Side-chain replacements in a nanobody modelled against a DUF4332 domain-containing protein

A single tryptophan, in the company of several phenylalanines and tyrosines, distinguished the largely helical site examined here. The target was a DUF4332 domain-containing protein from Candidatus Omnitrophica bacterium 4484_70.2, possibly represented by just one domain, and the binder was a 118-residue nanobody (VHH). All structures and binding outcomes were computed, and none came from an experiment.

Target sequence: MIDPGLNFFIKELVHYLKVEKVKELIEKDLDLVEYVKSKYGVWMGIVMGFLAGKPHLLQQLKNITTSDLLKMIKETRPDIYKVLETDKGKKWIEKQDLSKFFQF

Starting nanobody sequence: EVQLQESGGGLVQAGGSLRLSCAASGSISSLDIVGWYRQAPGKQREVVAVIFSRGGTEYVDSVKGRFTISRDNAKNTVYLQMNSLKPEDTAVYYCNVHFPEDDVRQEWGKGTLVTVSS

Backbone model:
């Protein structure tokens, strides 16, 4: 079960993603985490500032599964979810190391 | 472009209250991320409170239940209501706006000093 605070932060980030960029990342087999860090680094810093004193949330974040992420995307961005449920999208998302989002 | 000016700082006794205001020179939209940060002497600047673009708020644990962030978009103003102040809250407080369509773009205020005496 994902803590509501983590769910909120992740859904905020998913809200800013553009479906055409996700399609490009899948097609070119590019790293999602590196893209997000390069594009939304300030936002990532804000989130990490709140999480720094909450090690239980950091541990939960490191344990987030692809299934957890896909559920959150389906709830907020069904357009992106549709792209990710393709065979190519599924293979691409399974390659992603989501623990890298919040490494110090 | 957008310039931010904080006001409302000052000297207050422990247990007291202050309300900080941050006036923006240009429009801030409901999609922009607004927040308050603080820097105590000899320490790094830390986040205090943020309103995210979806309207959700987050607070650092040390101020939860005591501080409230709010915004009035019609007035281009962000507020921080600080209650039950402690000497540990002494810092320069900075307003910040982050523009999510351009992650490298953010604007900072010049800061307002809050001193909490015991």

Numbering ran sequentially along each chain, without an antibody scheme. On the target, the tryptophan W43 belonged to a nonpolar surface with F8, F9, V42, I46 and F50, accompanied by Y16, Y40 and the polar residues E12, H15, K18, K39 and K54. Every replacement was made in the binder, and each round was compared with the baseline, the best design up to that point.

Round 1. Given V50->Y and Y59->D, both in CDR2, the model expected diminished binding. The binder's V50 had rested against target I46 and F50, whereas Y59 had only grazed F50. The variant could not be placed with confidence, so its contacts were unknown. A tyrosine may have been too large for the valine's space, or an aspartate unwelcome beside a nonpolar ring, but the two effects could not be separated. The starting design remained the baseline.

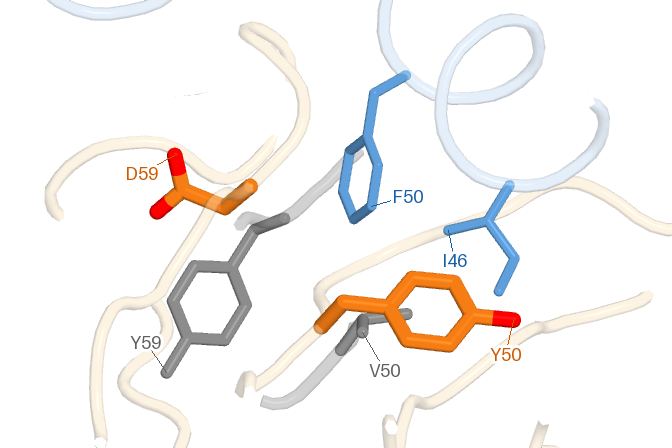
V50->Y and Y59->D near target I46 and F50, with old side chains in gray, new ones in orange and target residues in blue. Only one of the repeated predictions is pictured each time, with dashes for its possible hydrogen bonds; a bond that most other predictions lack is treated as absent in the text.

Round 2. Benchmarked against the baseline, the variant with R54->L in CDR2 and P100->V in CDR3 ranked about equally for predicted binding. Leucine gave up the arginine's salt bridge to target E12, but kept the backbone hydrogen bond to it, still lay against E12 and H15, and reached K11. Valine touched target Y16 just as proline had. Elsewhere, gains and losses were mixed: the binder's I33 met target W43, for example, while its F52 left F9 and I46. The salt bridge thus appeared dispensable in this setting. Neither replacement was retained.

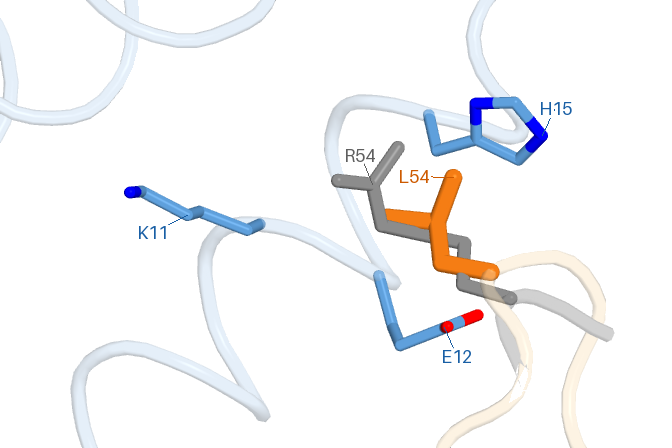
R54->L with target K11, E12 and H15.

Round 3. The predicted outcome of F52->L and G56->R, both in CDR2, was a less stable complex. The binder's F52 had spread across target F8, F9, E12, W43, I46 and F50, while G56 had only brushed F8. No reliable pose emerged for the variant. Leucine may have covered this aromatic patch less well than a flat ring, and arginine would have added bulk and charge where glycine had no side chain. Either could have been responsible, and both were discarded.

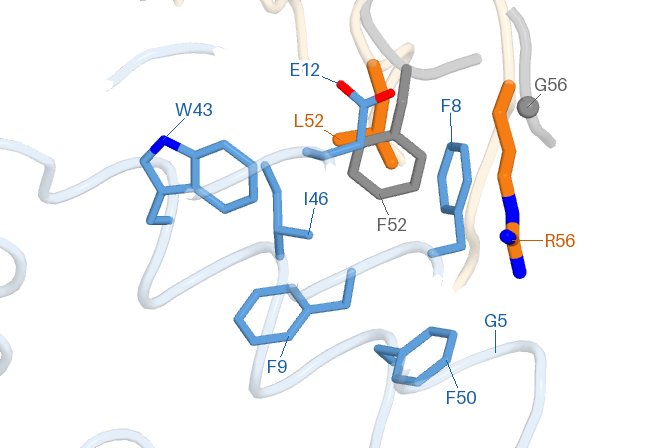
F52->L and G56->R among target F8, F9, E12, W43, I46 and F50.

Round 4. With H98->W in CDR3, the predicted affinity for the target rose. Histidine had contacted target V42 and W43, and tryptophan kept both while extending to Y16 and Y40. The larger, more hydrophobic ring system probably filled the space among these residues more completely. The gain came even though the binder's F52 lost contact with target W43 and F50, and its R54 lost the backbone hydrogen bond to E12. This variant became the baseline.

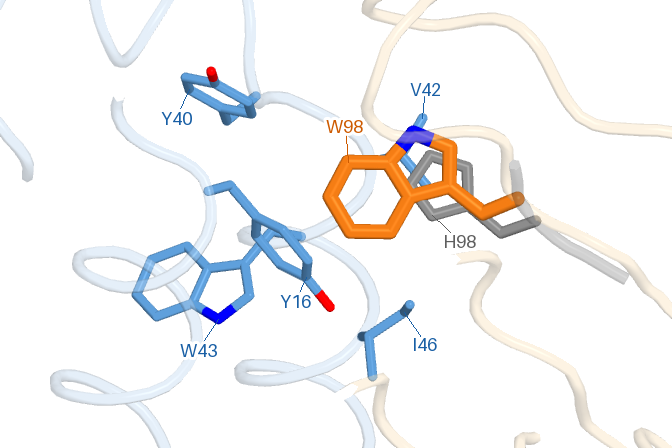
H98->W with target Y16, Y40, V42, W43 and I46.

Round 5. Relative to the baseline, D103->P in CDR3 made the modelled interaction much weaker. The aspartate had lain against target K39 and formed a salt bridge with it. Proline removed that charge and would have restricted the loop backbone, but without a dependable pose it was unclear whether either change accounted for the result. The baseline kept D103.

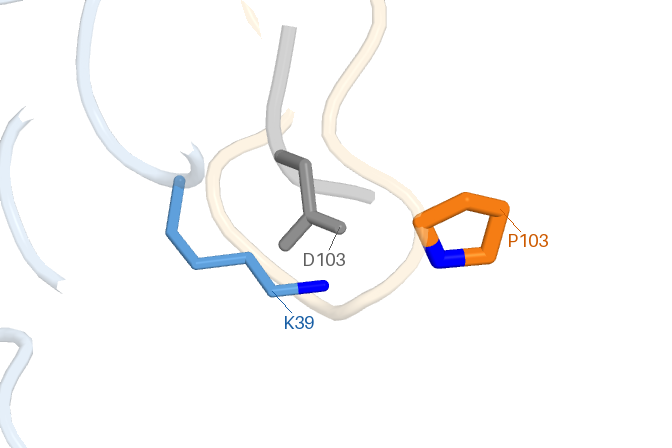
D103->P beside target K39, with the variant laid onto the earlier design's pose.

Round 6. Given S53->V in CDR2, the model expected greatly diminished binding. The serine had hydrogen-bonded to target E12 and Y16 and sat against the tyrosine. The variant's position on the target was uncertain. Valine has no hydroxyl and branches close to the backbone, so it may have crowded a polar spot that suited a small residue. S53 was kept.

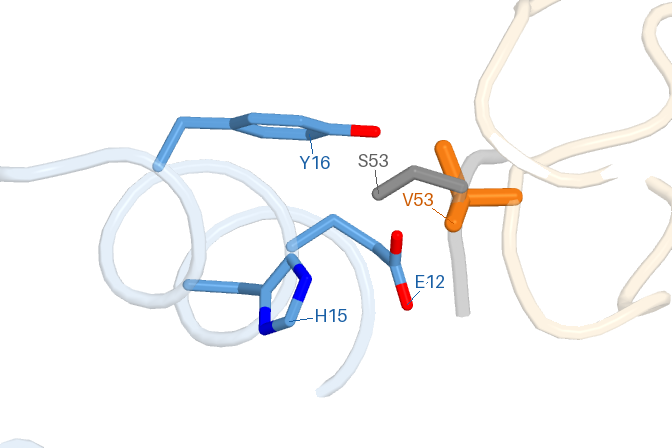
S53->V with target E12, H15 and Y16.

Round 7. The variant combining R54->N and E58->T, both in CDR2, ranked far below the baseline for predicted binding. The binder's R54 had contacted target H15 and formed a salt bridge with E12, and its E58 had lain against F9 and F50. No trustworthy arrangement was obtained. Both new side chains were shorter and might have reached less of the target, although the loss could not be assigned to either. The baseline was unchanged.

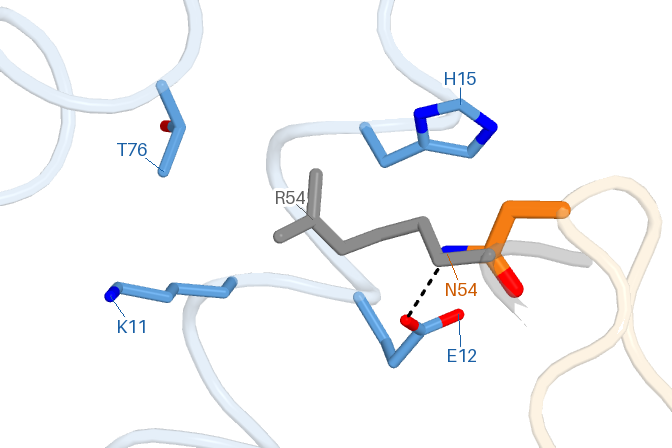
R54->N with target K11, E12, H15 and T76.

Round 8. Y59->R in CDR2 was computed to destabilize the complex. The tyrosine had made only glancing contact with target F50, and the variant had no well-defined pose, so the contacts offered little explanation. As in round 1, a charged residue at this position accompanied a poorer result, which hinted that the tyrosine helped support the binder's own structure. It stayed in place.

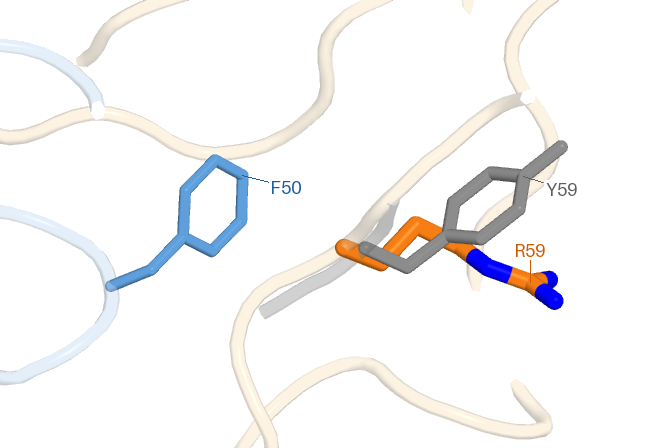
Y59->R beside target F50.

Round 9. With R54->K in CDR2, the predicted affinity fell sharply. The arginine had paired with target E12 and lain along H15, whereas the lysine variant could not be positioned reliably. Lysine preserved the positive charge, yet uncharged leucine had been tolerated in round 2, albeit in a different background. Charge alone therefore did not seem to govern this position, and side-chain shape may have mattered more. R54 was retained.

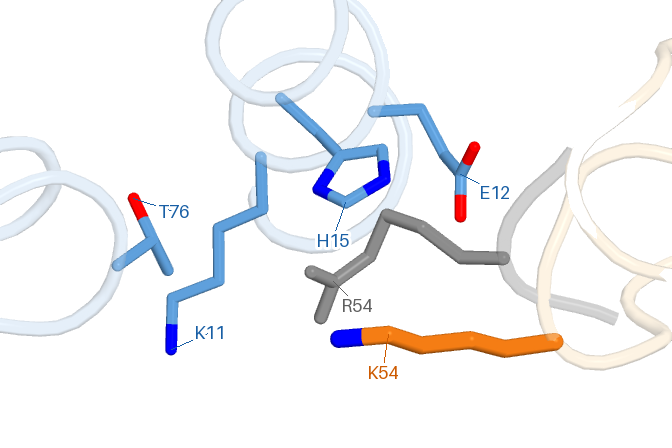
R54->K with target K11, E12, H15 and T76.

Round 10. Relative to the baseline, F52->K in CDR2 made the predicted interaction far weaker. The phenylalanine had been nestled against target F8, F9, E12 and I46, and the model gave no credible placement for the variant. Despite the nearby glutamate, this patch was mostly nonpolar, and exchanging an aromatic ring for a flexible, charged chain probably sacrificed hydrophobic packing. The replacement was dropped.

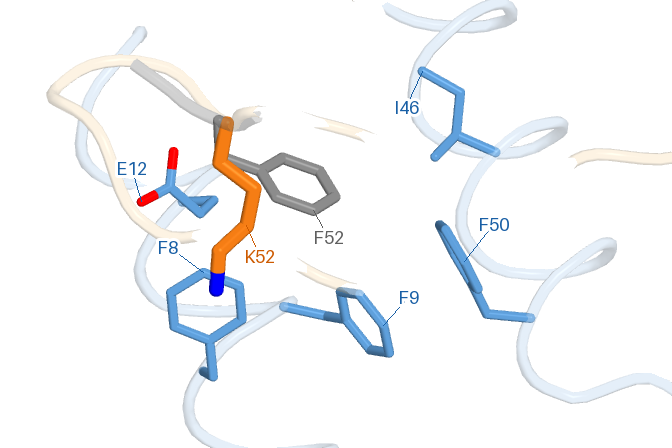
F52->K with target F8, F9, E12, I46 and F50, the variant laid onto the earlier design's pose.

Round 11. Given L31->E in CDR1 together with D103->P in CDR3, the model expected greatly improved binding. Leucine had only skimmed target H15 and Y16, whereas glutamate formed a hydrogen bond to H15. Proline lost the salt bridge to target K39 but settled against both K39 and Y40. The binder's F52 also regained target F50, while its S53 parted from Y16. Because D103->P alone had fared much worse on the same baseline in round 5, E31 made the difference between those two variants, perhaps by anchoring CDR1. L31->E was never examined alone, so whether the proline added anything remained open. Both replacements entered the baseline.

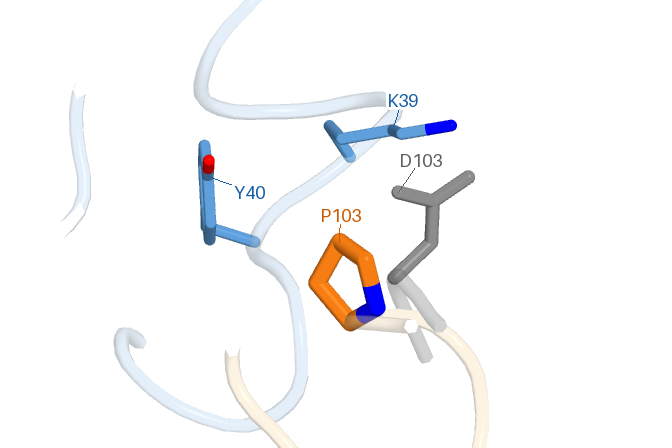
D103->P with target K39 and Y40.

Round 12. Benchmarked against the baseline, the V104->I variant in CDR3 ranked about the same for predicted binding. Valine had lightly touched target S38 and K39, and isoleucine added only an equally faint contact with V42. An extra carbon at the edge of the interface apparently buried too little surface to matter. V104 was kept.

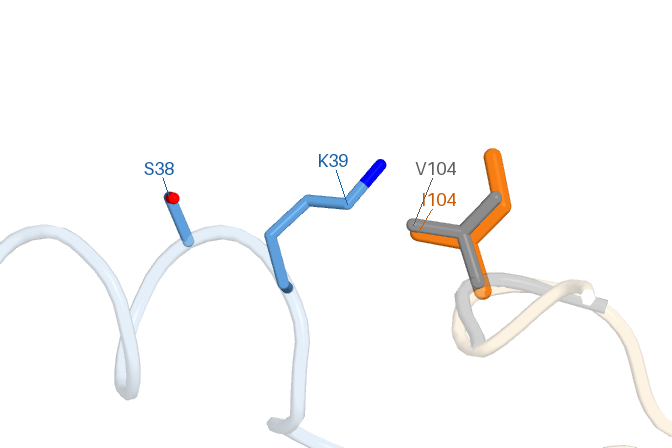
V104->I beside target S38 and K39.

Round 13. The predicted outcome of P100->F in CDR3 was a strongly destabilized complex. Proline had sat against target Y16, and the variant's binding geometry was left unresolved. Since valine had been accommodated here in the paired replacement of round 2, excess bulk seemed a likelier cause than loss of the proline ring itself. The baseline did not change.

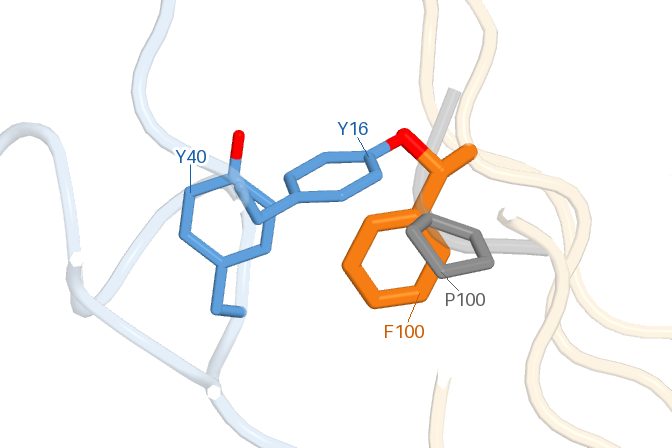
P100->F with target Y16 and Y40.

Round 14. With E101->I in CDR3, the modelled affinity dropped steeply. The glutamate had formed a salt bridge with target K18, which a hydrocarbon side chain could not reproduce. No convincing pose was found, but the result suggested that this charge pair helped hold CDR3 against the target. E101 was preserved.

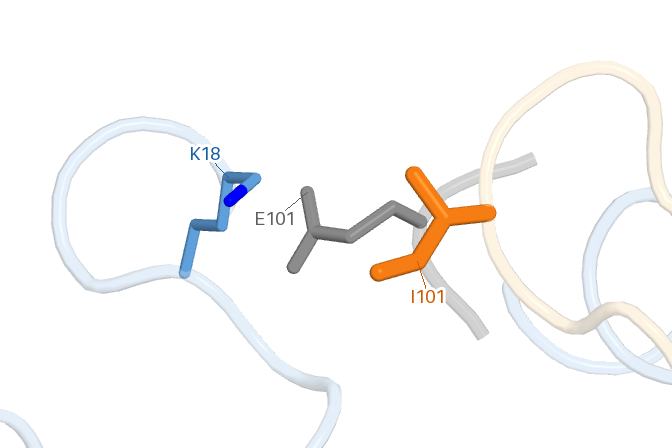
E101->I beside target K18.

Round 15. Relative to the baseline, E58->K in CDR2 made the predicted interaction stronger. Both glutamate and lysine lay against target F8, F9 and F50, so the contacts alone did not explain the gain. Lysine's longer hydrocarbon stem and positive tip may have suited these electron-rich aromatic rings better than a carboxylate did. K58 was carried forward into the baseline.

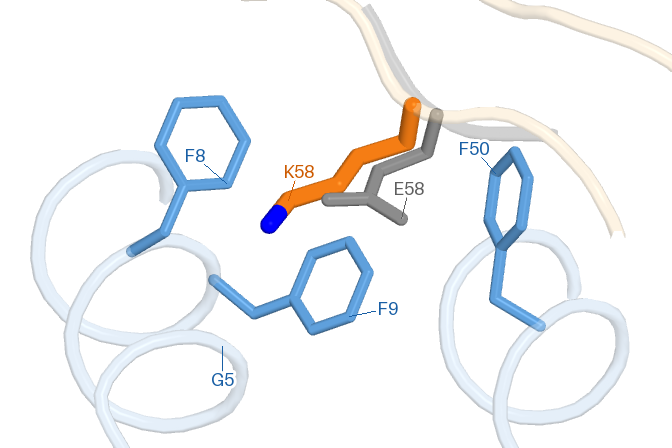
E58->K with target G5, F8, F9 and F50.

Round 16. Given E101->T in CDR3, the model expected much poorer binding. The salt bridge to target K18 disappeared, and threonine made only a marginal contact with K39. The binder's W98 also lost target W43, and its P103 lost K39 and Y40, while new hydrogen bonds from E31 and S53 to target Y16 evidently did not compensate. Together with round 14, this suggested that position 101 needed the charge or reach of glutamate to keep the loop seated. The replacement was set aside.

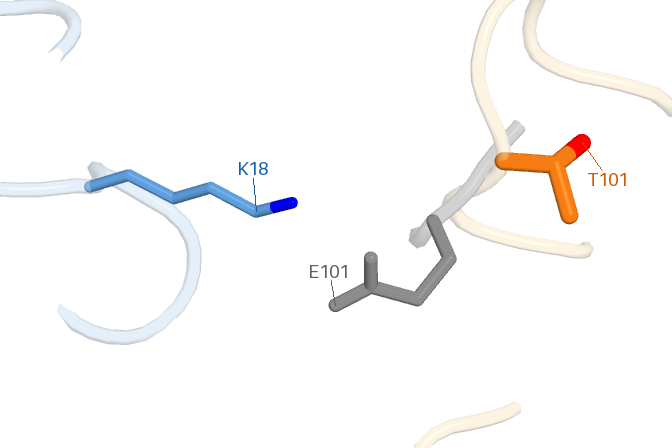
E101->T beside target K18.

Round 17. The variant carrying W98->F and V104->P, both in CDR3, ranked far lower than the baseline for predicted binding. Phenylalanine kept target Y40 and V42 but lost the tryptophan's contacts with Y16 and W43. Proline pressed against target K39, which valine had only brushed. The binder's S53 regained Y16, but E101 lost its salt bridge to K18 and P103 left K39 and Y40. The smaller ring, the added proline or both may have shifted the loop. Neither was adopted.

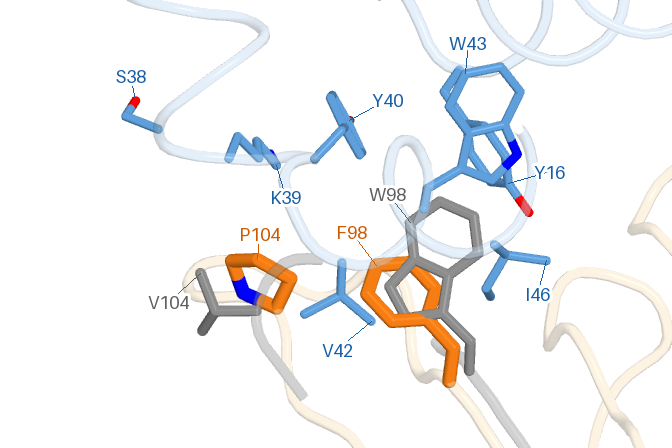
W98->F and V104->P with target Y16, S38, K39, Y40, V42, W43 and I46.

Round 18. R54->Q in CDR2 was predicted to leave the stability of the complex essentially unchanged. Glutamine formed a hydrogen bond to target E12 in place of the salt bridge and maintained contact with H15, again suggesting that a positive charge was optional. The contacts did not reveal why glutamine was tolerated when lysine, on an earlier baseline, had not been. R54 remained.

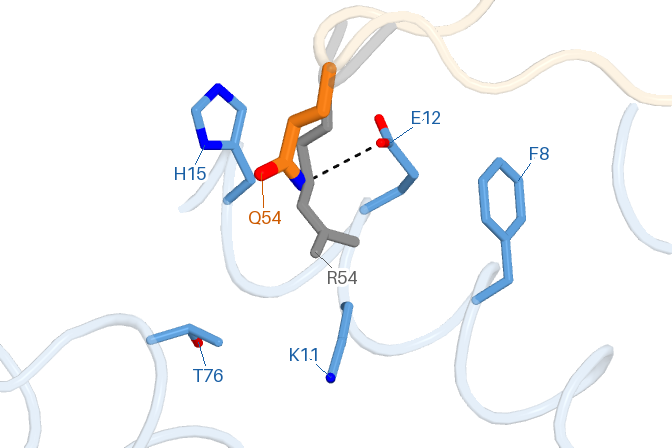
R54->Q with target F8, K11, E12, H15 and T76.

The best design overall was that of round 15, which carried L31->E, E58->K, H98->W and D103->P. Its predicted binding was far better than that of the starting nanobody, and its interface was modelled with confidence.

Final nanobody sequence: EVQLQESGGGLVQAGGSLRLSCAASGSISSEDIVGWYRQAPGKQREVVAVIFSRGGTKYVDSVKGRFTISRDNAKNTVYLQMNSLKPEDTAVYYCNVWFPEDPVRQEWGKGTLVTVSS

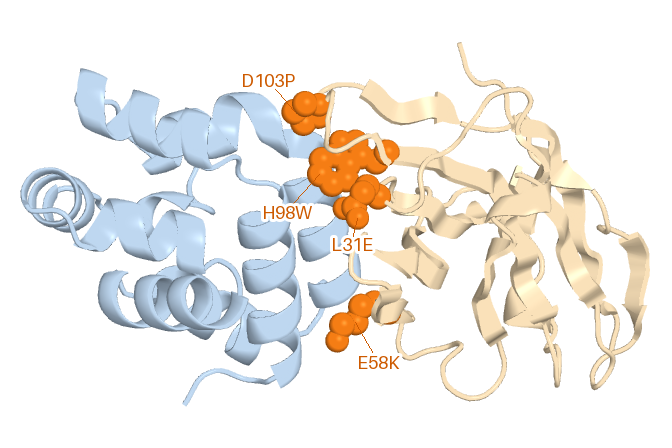
The whole final complex, with the target in pale blue, the binder in pale orange and side chains that differ from the start as orange spheres.

The predictions favored a binder with two aromatic anchors: tryptophan at position 98 against target Y16, Y40, V42 and W43, and phenylalanine at position 52 against F8, F9, E12, I46 and F50. The binder's V47 and V50 added compact nonpolar contacts with target F50, and lysine was preferred to glutamate at position 58 beside the target's phenylalanines. Around this core, the favored polar contacts ran from binder E101 to target K18 and from binder E31 to target H15. A salt bridge from binder D61 to target K54 was also present but went untested. Proline at position 103 was favorable only in combination with E31, and position 54 accommodated arginine, glutamine or, in a paired replacement, leucine.

The predictions argued against lysine at binder positions 52 and 54, valine in place of S53, a charged residue in place of Y59, a bulky ring at position 100, and giving up the glutamate at position 101.